The target is a TIGR01244 family protein from Alteromonas: MNIRKVNQLLSVSGPLTQDELKQLARSGVKSLVNCRPDNEEPGQVPDAVLRIQASNAGLNYYFVPVKSGDYSPQAVAEFGHILLSAPEPVHAMCRTGTRVVHLWALAKLVQGVAVADIIQTGKNIGVALETVITEYQSCFQKSLDVH

The starting design was a 66-residue minibinder: QEFVSFSSSRDSRRALLRALKRQIRSLQRRFRRLQRNGASDDAIRAAFLELAELFELYNQVARELQ

Predicted complex (target, then binder):
């Protein structure tokens, strides 16, 4: 089970087995967010099955399907809202965990968190966030050049 | 005359970008107040979506200036 902690309230990974979900719940995690669209890989456990497995482990379950690189306002807002409203700690998963770190970063960006702090958190967990923030924040780069 | 017209169009888009940026900052302040005051899940969700959509709108207008 390859887990990275973004902070004290959010951890991320690739796909987890039913036994790993139970271990996650026993460690104190309260909520699972699945950001992985169905049918990304052969043999992938679909949303409907994960929902049942999470329930059996005692986890609150959320489904926010996001294709890699396709961070719509709706997905960013929904993911960000879940992080604020779901029982904590939260664990989020996609294929490797990188996509959910991107969603976290963009959610923090739109809330007004300083870009330097977001990038530093990414560095602490081995995820480079400069490119995804730059592509999503083109409006604020021009503003910084002026003052 | 032609140059003045072209410049006025770009100036209008720059003014729109400044207004949108002010609106983003205002919504970010409102969002922080909603969180601090324990606003309902629906209110926070709606504010989050407004912010994300406004970021996208700003980027669309900004790309048109490039």
């Amino acid at each position: 089970m390859n887990i990275r902690k973004v902070n004290q309230l959010l951890s991320v990974s690739g796909p987890l087995t039913q036994d790993e979900l139970k271990q996650l719940a026993r460690s104190g995690v309260k909520s699972l967010v699945n950001c992985r669209p169905d049918n990304e890989e052969p043999g992938q456990v679909p949303d409907a099955v994960l929902r049942i497995q999470a329930s059996n482990a005692g986890l609150n379950y959320y489904f926010v399907p996001v294709k890699s690189g396709d961070y719509s306002p709706q997905a960013v807002a929904e993911f960000g809202h879940i992080l604020l409203s779901a029982p904590e700690p939260v664990h989020a998963m996609c294929r490797t965990g990188t996509r959910v770190v991107h969603l976290w970063a963009l959610a923090k960006l739109v809330q007004g968190v300083a870009v330097a702090d977001i990038i530093q958190t990414g560095k602490n967990i081995g995820v480079a966030l400069e490119t995804v923030i730059t592509e999503y924040q083109s409006c604020f780069q021009k503003s910084l050049d002026v003052h | 005359q032609e140059f003045v017209s072209f410049s006025s169009s770009r100036d209008s888009r720059r003014a729109l970008l400044r207004a949108l940026k002010r609106q983003i900052r205002s919504l970010q302040r409102r969002f922080r107040r909603l969180q601090r005051n324990g606003a309902s899940d629906d209110a926070i969700r709606a504010a989050f979506l407004e912010l994300a959509e406004l970021f996208e709108l700003y980027n669309q207008v900004a790309r048109e200036l490039q």

The site was mostly helical, taking in the target's stretch from P73 to S85, a second patch from A107 to G112, and the region around Y136. The binder's helix 2 lay across it, with F48 nestled among the target's A77, G80, H81, L84, A107, V110 and Q111, and R45 forming a salt bridge to the target's E78. From the binder's helix 1, Q28 hydrogen-bonded to the backbone of target V110, and F31 leaned on target L84 and Q111.

All structures and binding changes here are computational predictions, not observations. Each variant was built on and compared with the incumbent, the best design up to that point.

All told, the F31->L variant was predicted to bind the target much more strongly. In helix 1, the phenylalanine had touched the target's L84 and Q111, whereas leucine kept only L84. The gains came nearby: the binder's Q35 and I44 now packed against target L84, and its D41 picked up a hydrogen bond to target S85. A smaller, still hydrophobic side chain probably let both helices settle around L84. This variant became the incumbent.

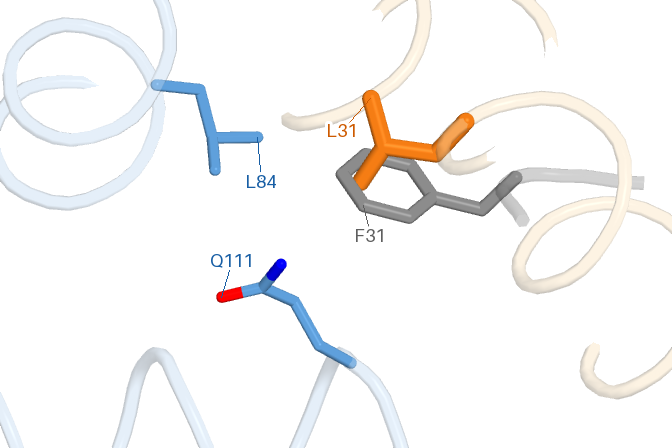
F31->L beside target L84 and Q111, with the old side chain gray, the new one orange and target residues blue. These views use one predicted model apiece and draw its polar contacts as dashes; some don't hold up in repeat predictions, and the text doesn't count them.

With F48->W engineered into the binder, the target was expected to find it a far looser partner. Tryptophan kept the phenylalanine's neighbours in the middle of the site and also reached target V110. However, the binder's L31 and I44 came off target L84, and D41 lost its bond to S85. The larger ring seemed to fit only by displacing the surrounding interface, and the edit was dropped.

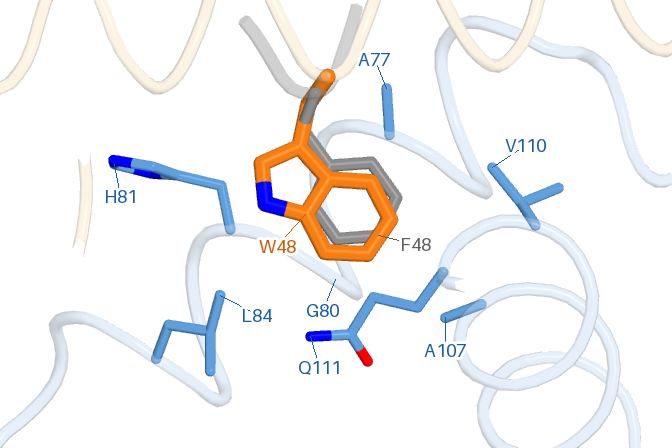
F48->W among target A77, G80, H81, L84, A107, V110 and Q111.

Following F48->W/E56->R, the modelled complex was much less stable. The binder's F48 had filled the central pocket and E56 had rested on target P73, but the variant could not be placed reliably, so its contacts were unknown. Tryptophan had already done badly alone and could account for this, leaving the arginine's effect open. Neither edit was kept.

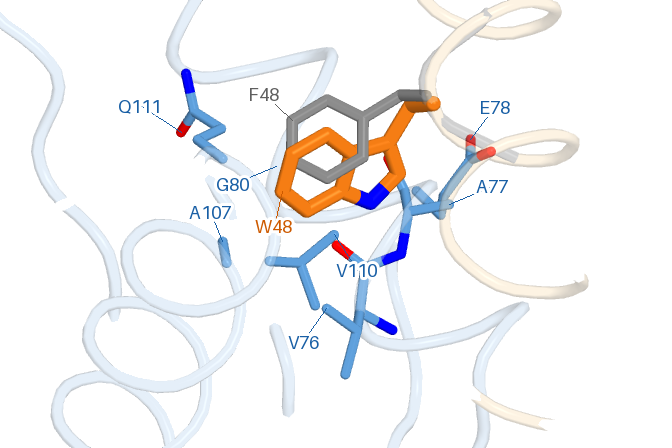
F48->W, with the variant laid onto the earlier pose, near target A77, G80, A107, V110 and Q111.

When R45->K/F55->I was introduced into the incumbent, predicted binding declined. Lysine preserved the salt bridge to target E78 and the packing on H81, but lost arginine's hydrogen bond to H81. Further along helix 2, F55 had spanned the target's L109, V110, Y136 and F140, while isoleucine reached only V110. A short branched side chain looked ill suited to that broad hydrophobic surface, although either edit could have contributed. The incumbent stayed.

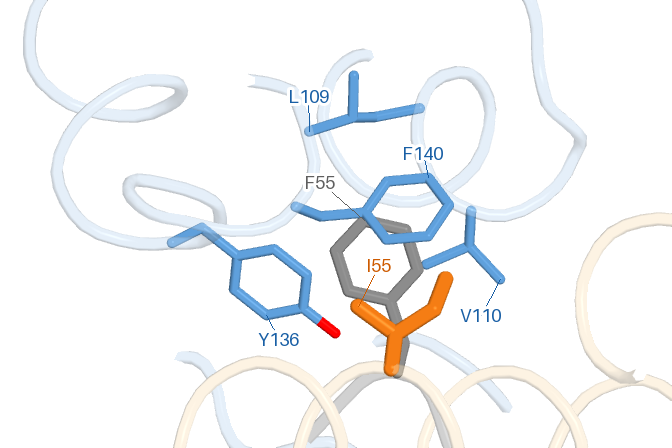
F55->I with target L109, V110, Y136 and F140.

The Q28->L/Y58->I variant was computed to bind far more weakly, and was discarded. The binder's Q28 had hydrogen-bonded to the backbone of target V110 and packed on Q111, while Y58 had lain against target F140 and S143. No dependable bound structure emerged. A leucine side chain cannot make that hydrogen bond and isoleucine has less reach than tyrosine, so both were plausible causes.

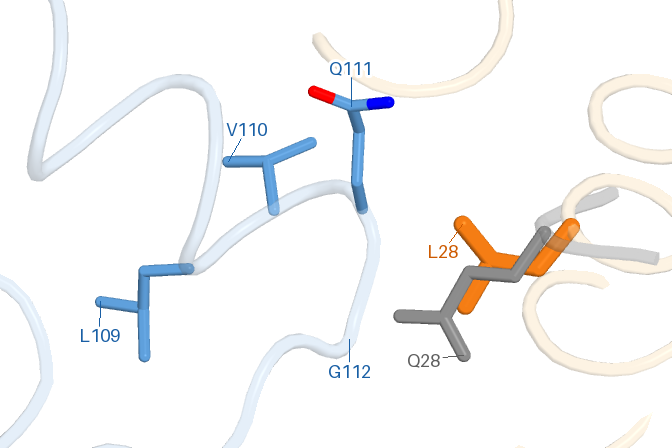
Q28->L, with the variant laid onto the earlier pose, beside target L109, V110, Q111 and G112.

Given F48->Y/L49->I, the binder was predicted to be a looser partner. Tyrosine retained the pocket contacts and added hydrogen bonds to target Q111 and the backbone of A107. Next door, leucine had packed on target Q74 and A77, but isoleucine only grazed A77, and the binder's R45 lost its hydrogen bond to H81. The new bonds may not have repaid the lost packing or the cost of burying a hydroxyl. The pair was not carried forward.

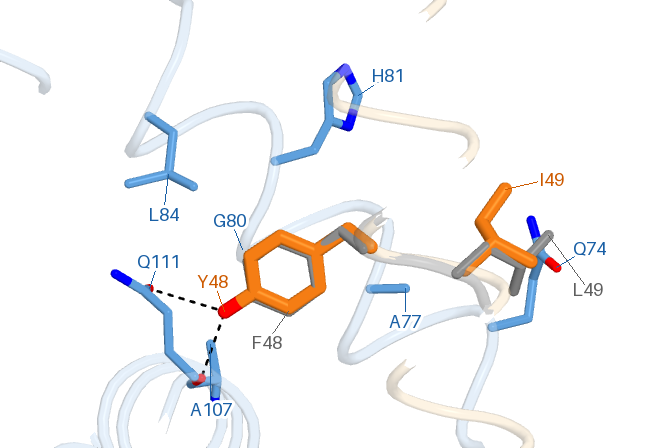
F48->Y/L49->I with target Q74, A77, G80, H81, L84, A107 and Q111.

After D41->S/E56->R, the complex was predicted to be more stable. Near the start of helix 2, aspartate had hydrogen-bonded to target H81 and S85 and packed on S85; serine kept just the S85 bond. Position 56 rested on target P73 both before and after, and the binder's R45 again lost its hydrogen bond to H81. The contacts therefore did not explain the gain. Shedding negative charge near a face carrying target E78 might have helped, but neither edit was isolated. Both entered the incumbent.

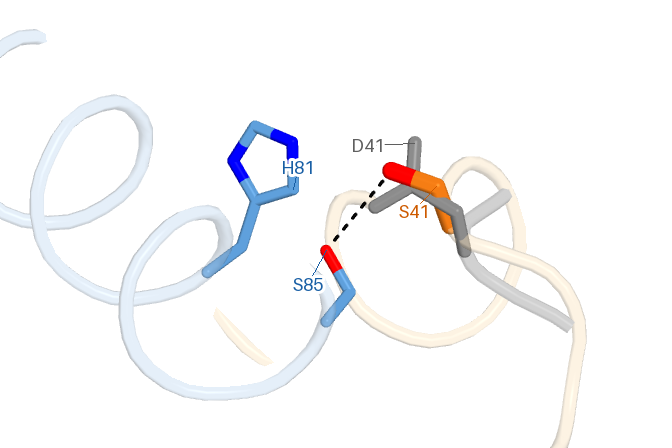
D41->S next to target H81 and S85.

When R63->T went into the incumbent, predicted binding held about steady. Late in helix 2, arginine had packed against target S138, which threonine only brushed. That peripheral contact was apparently worth little, and the binder kept R63.

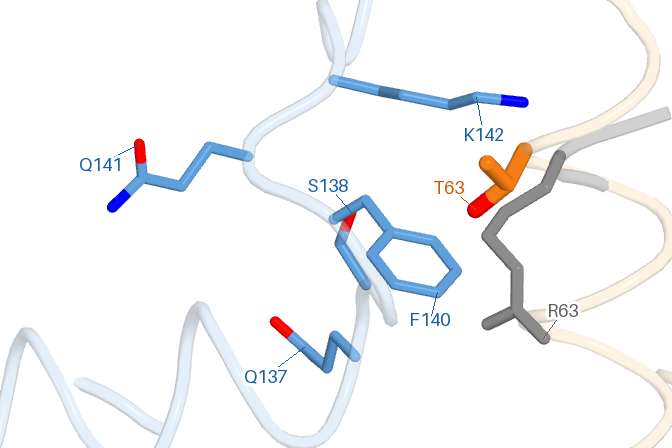
R63->T near target Q137, S138, F140, Q141 and K142.

Overall, the Q66->T variant was expected to bind much as before. The binder's last residue had skimmed target S143 and L144, and threonine made no lasting contact. A loose chain end probably had little to lose. The edit was not adopted.

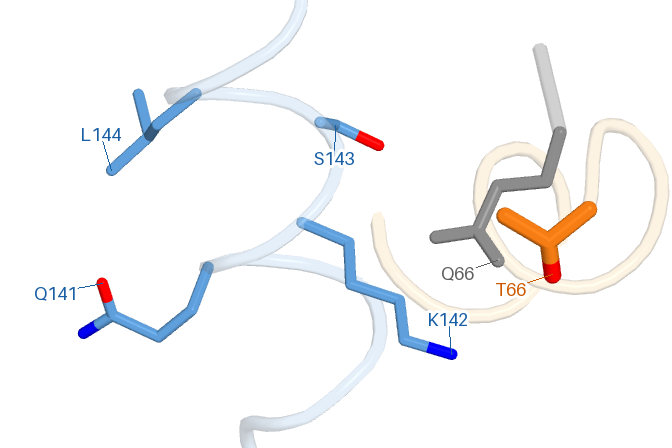
Q66->T near target Q141, K142, S143 and L144.

With R10->M/Q28->G/A52->K/N59->D built in, the modelled binder was a far looser partner. R10 had made no regular contact, but the binder's Q28 had bonded to the backbone of target V110, A52 had sat against P73, and N59 against Q137. The variant had no trustworthy placement. Glycine removed the bonding side chain and tends to weaken helices, lysine may have crowded P73, and aspartate added a charge at the interface. Blame could not be divided, and all were dropped.

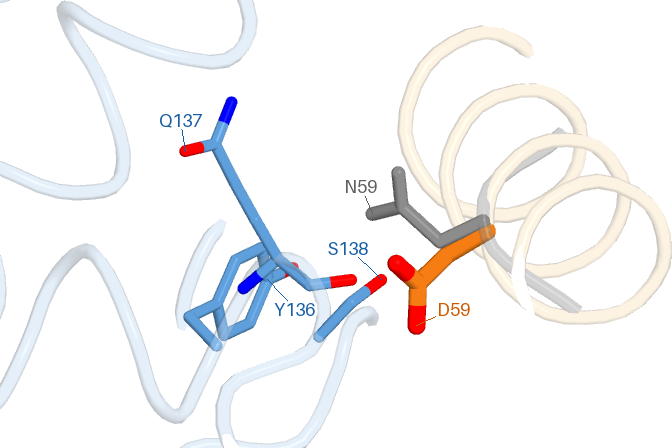
N59->D, with the variant laid onto the earlier pose, beside target Y136, Q137 and S138.

Following F48->W/L49->Y, the computed complex was much less stable. These edits enlarged both the binder's pocket residue and its neighbour over target Q74 and A77, and no convincing binding mode was found. Every variant with W48 had fared very poorly, so this said little about the tyrosine. The incumbent was unchanged.

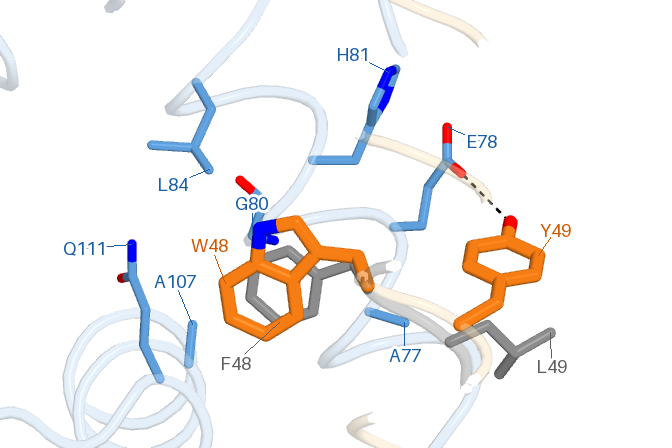
F48->W/L49->Y with target A77, E78, G80, H81, L84, A107 and Q111.

When S41->N was introduced, predicted binding declined. Asparagine hydrogen-bonded to target S85 just as serine had, so the contacts offered no explanation. Perhaps the smaller side chain made that bond with less crowding or less loss of freedom. Serine stayed.

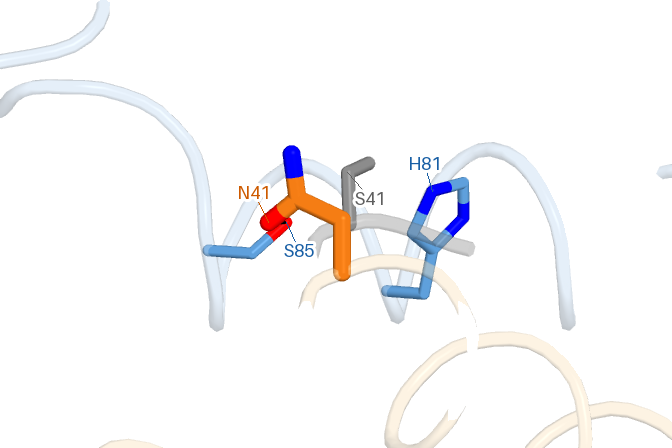
S41->N next to target H81 and S85.

All told, the L17->G/L49->M/E53->V/L65->I variant was predicted to bind about the same. Binder positions 17 and 65 stayed clear of the target. Methionine took over leucine's packing on target Q74 and A77, and valine grazed P73 and Q74 where glutamate had grazed P73. The binder shifted, and its F55 lost a contact with target Q137. Methionine appeared to be a fair substitute at 49, though offsetting effects were possible. None of the edits was kept.

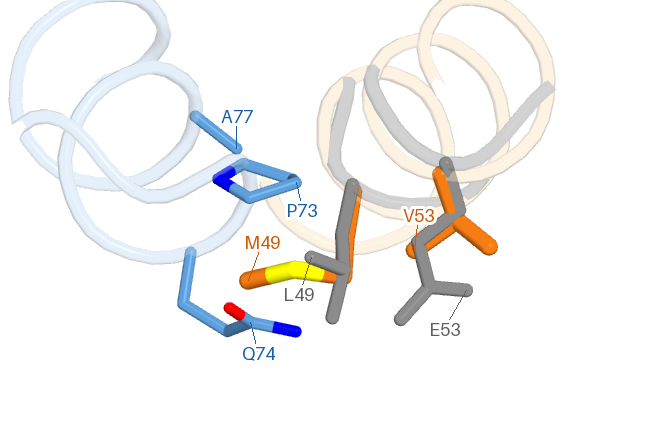
L49->M/E53->V with target P73, Q74 and A77.

With L17->A/L65->K engineered in, the target was expected to find the binder an essentially unchanged partner. Neither position held a steady contact before or after. The binder moved on the site, with R63 gaining target Q137 as F55 lost it. That exchange at the rim seemed to matter little, and the incumbent remained.

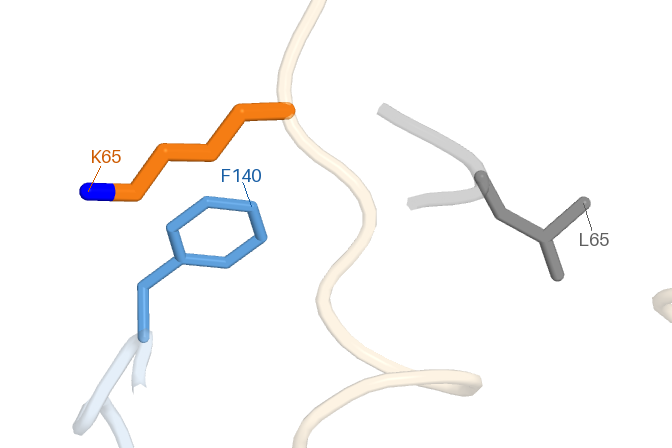
L65->K, with the old binder laid onto the new pose, and target F140.

After F48->V/A62->R, the predicted complex was far less stable, with no reliable bound arrangement. The binder's A62 had not engaged the target, whereas F48 had reached from target A77 and H81 across to A107 and Q111. Valine would probably leave much of that pocket empty, making it the likelier cause, although the arginine was not tested separately. Both were rejected.

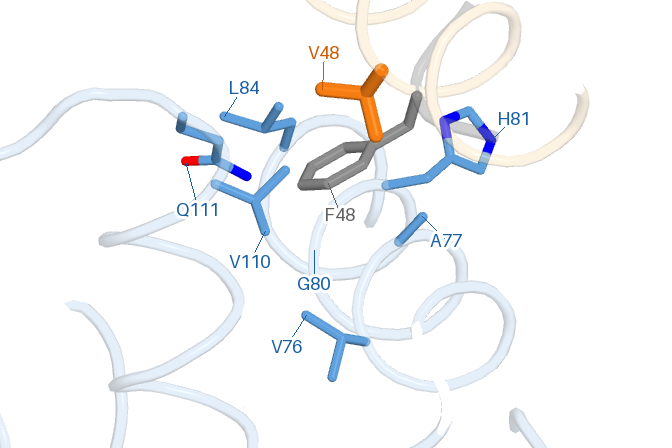
F48->V among target V76, A77, G80, H81, L84, V110 and Q111.

When L17->Y/L31->K was put into the incumbent, predicted binding fell sharply, and the binder could not be confidently positioned. Its L17 had been off the interface, but L31 had packed on target L84. A charged lysine against that hydrophobic residue was the natural suspect. Position 17 had tolerated small replacements, though that did not clear a bulky tyrosine. The variant was set aside.

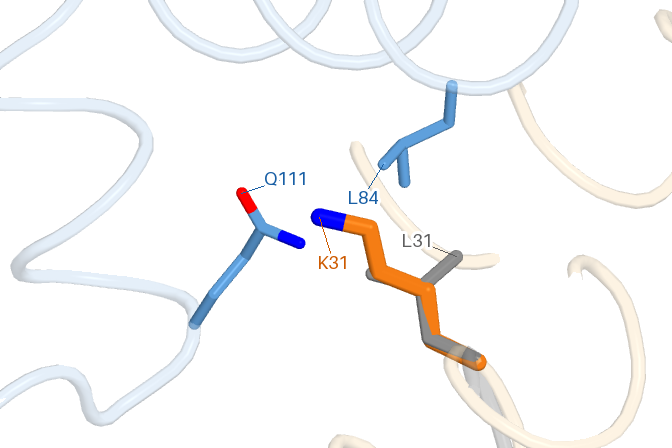
L31->K, with the variant laid onto the earlier pose, beside target L84 and Q111.

The R13->K/L49->Y/E53->Y/Q60->M variant was predicted to bind more strongly. Y49 kept leucine's packing on target Q74 and A77, extended it to E78, and hydrogen-bonded to both E78 and the backbone of Q74. The binder's K13 stayed away from the target, Y53 gave up glutamate's faint contact with P73, and M60 just reached C139. The binder also shifted, and its R56 now packed on target C139. A ring with a polar tip suited the partly polar surface under position 49, making it the likeliest contributor, but it was not isolated. All four edits were kept.

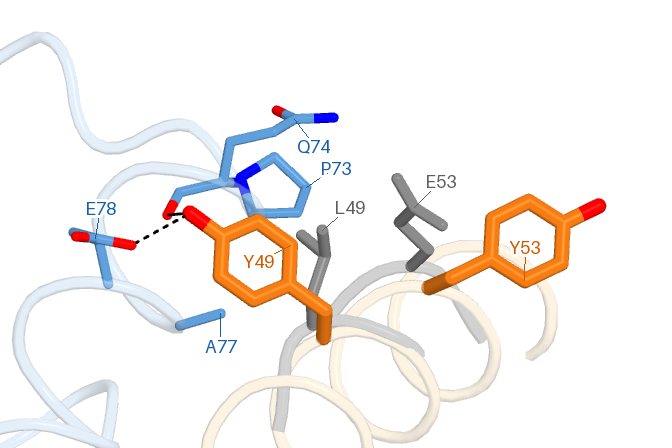
L49->Y/E53->Y with target P73, Q74, A77 and E78.

That variant was the best overall, differing from the start by R13->K/F31->L/D41->S/L49->Y/E53->Y/E56->R/Q60->M. It had a confidently modelled interface and was predicted to bind far better than the starting design.

Its sequence was: QEFVSFSSSRDSKRALLRALKRQIRSLQRRLRRLQRNGASSDAIRAAFYELAYLFRLYNMVARELQ

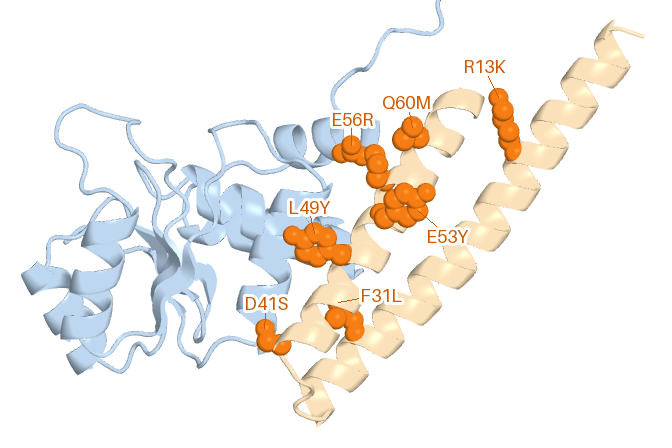
The whole final complex, with the target pale blue, the binder pale orange and side chains that differ from the start as orange spheres.

For this target, the predictions favored phenylalanine at binder position 48, in the pocket lined by target A77, G80, H81, L84, A107, V110 and Q111. They favored leucine at 31, joining Q35 and I44 around target L84, and a small hydrogen-bonding serine at 41 facing S85. The best design also used tyrosine at 49 against target Q74 and E78, a positive charge at 45 for E78, glutamine at 28 for the V110 backbone, and a broad aromatic at 55 over L109, V110 and Y136, with A52 and R56 against P73. Support for that last group came from combined edits and contacts, so it was less certain. Binder positions 63, 65 and 66 tolerated the changes tried.

The clearest things to avoid, by prediction, were tryptophan at 48, even though it touched more of the target, and asparagine in place of serine at 41. Combined edits also warned against valine or tyrosine at 48, lysine at 31, isoleucine at 49 or 55, and giving up the glutamine at 28.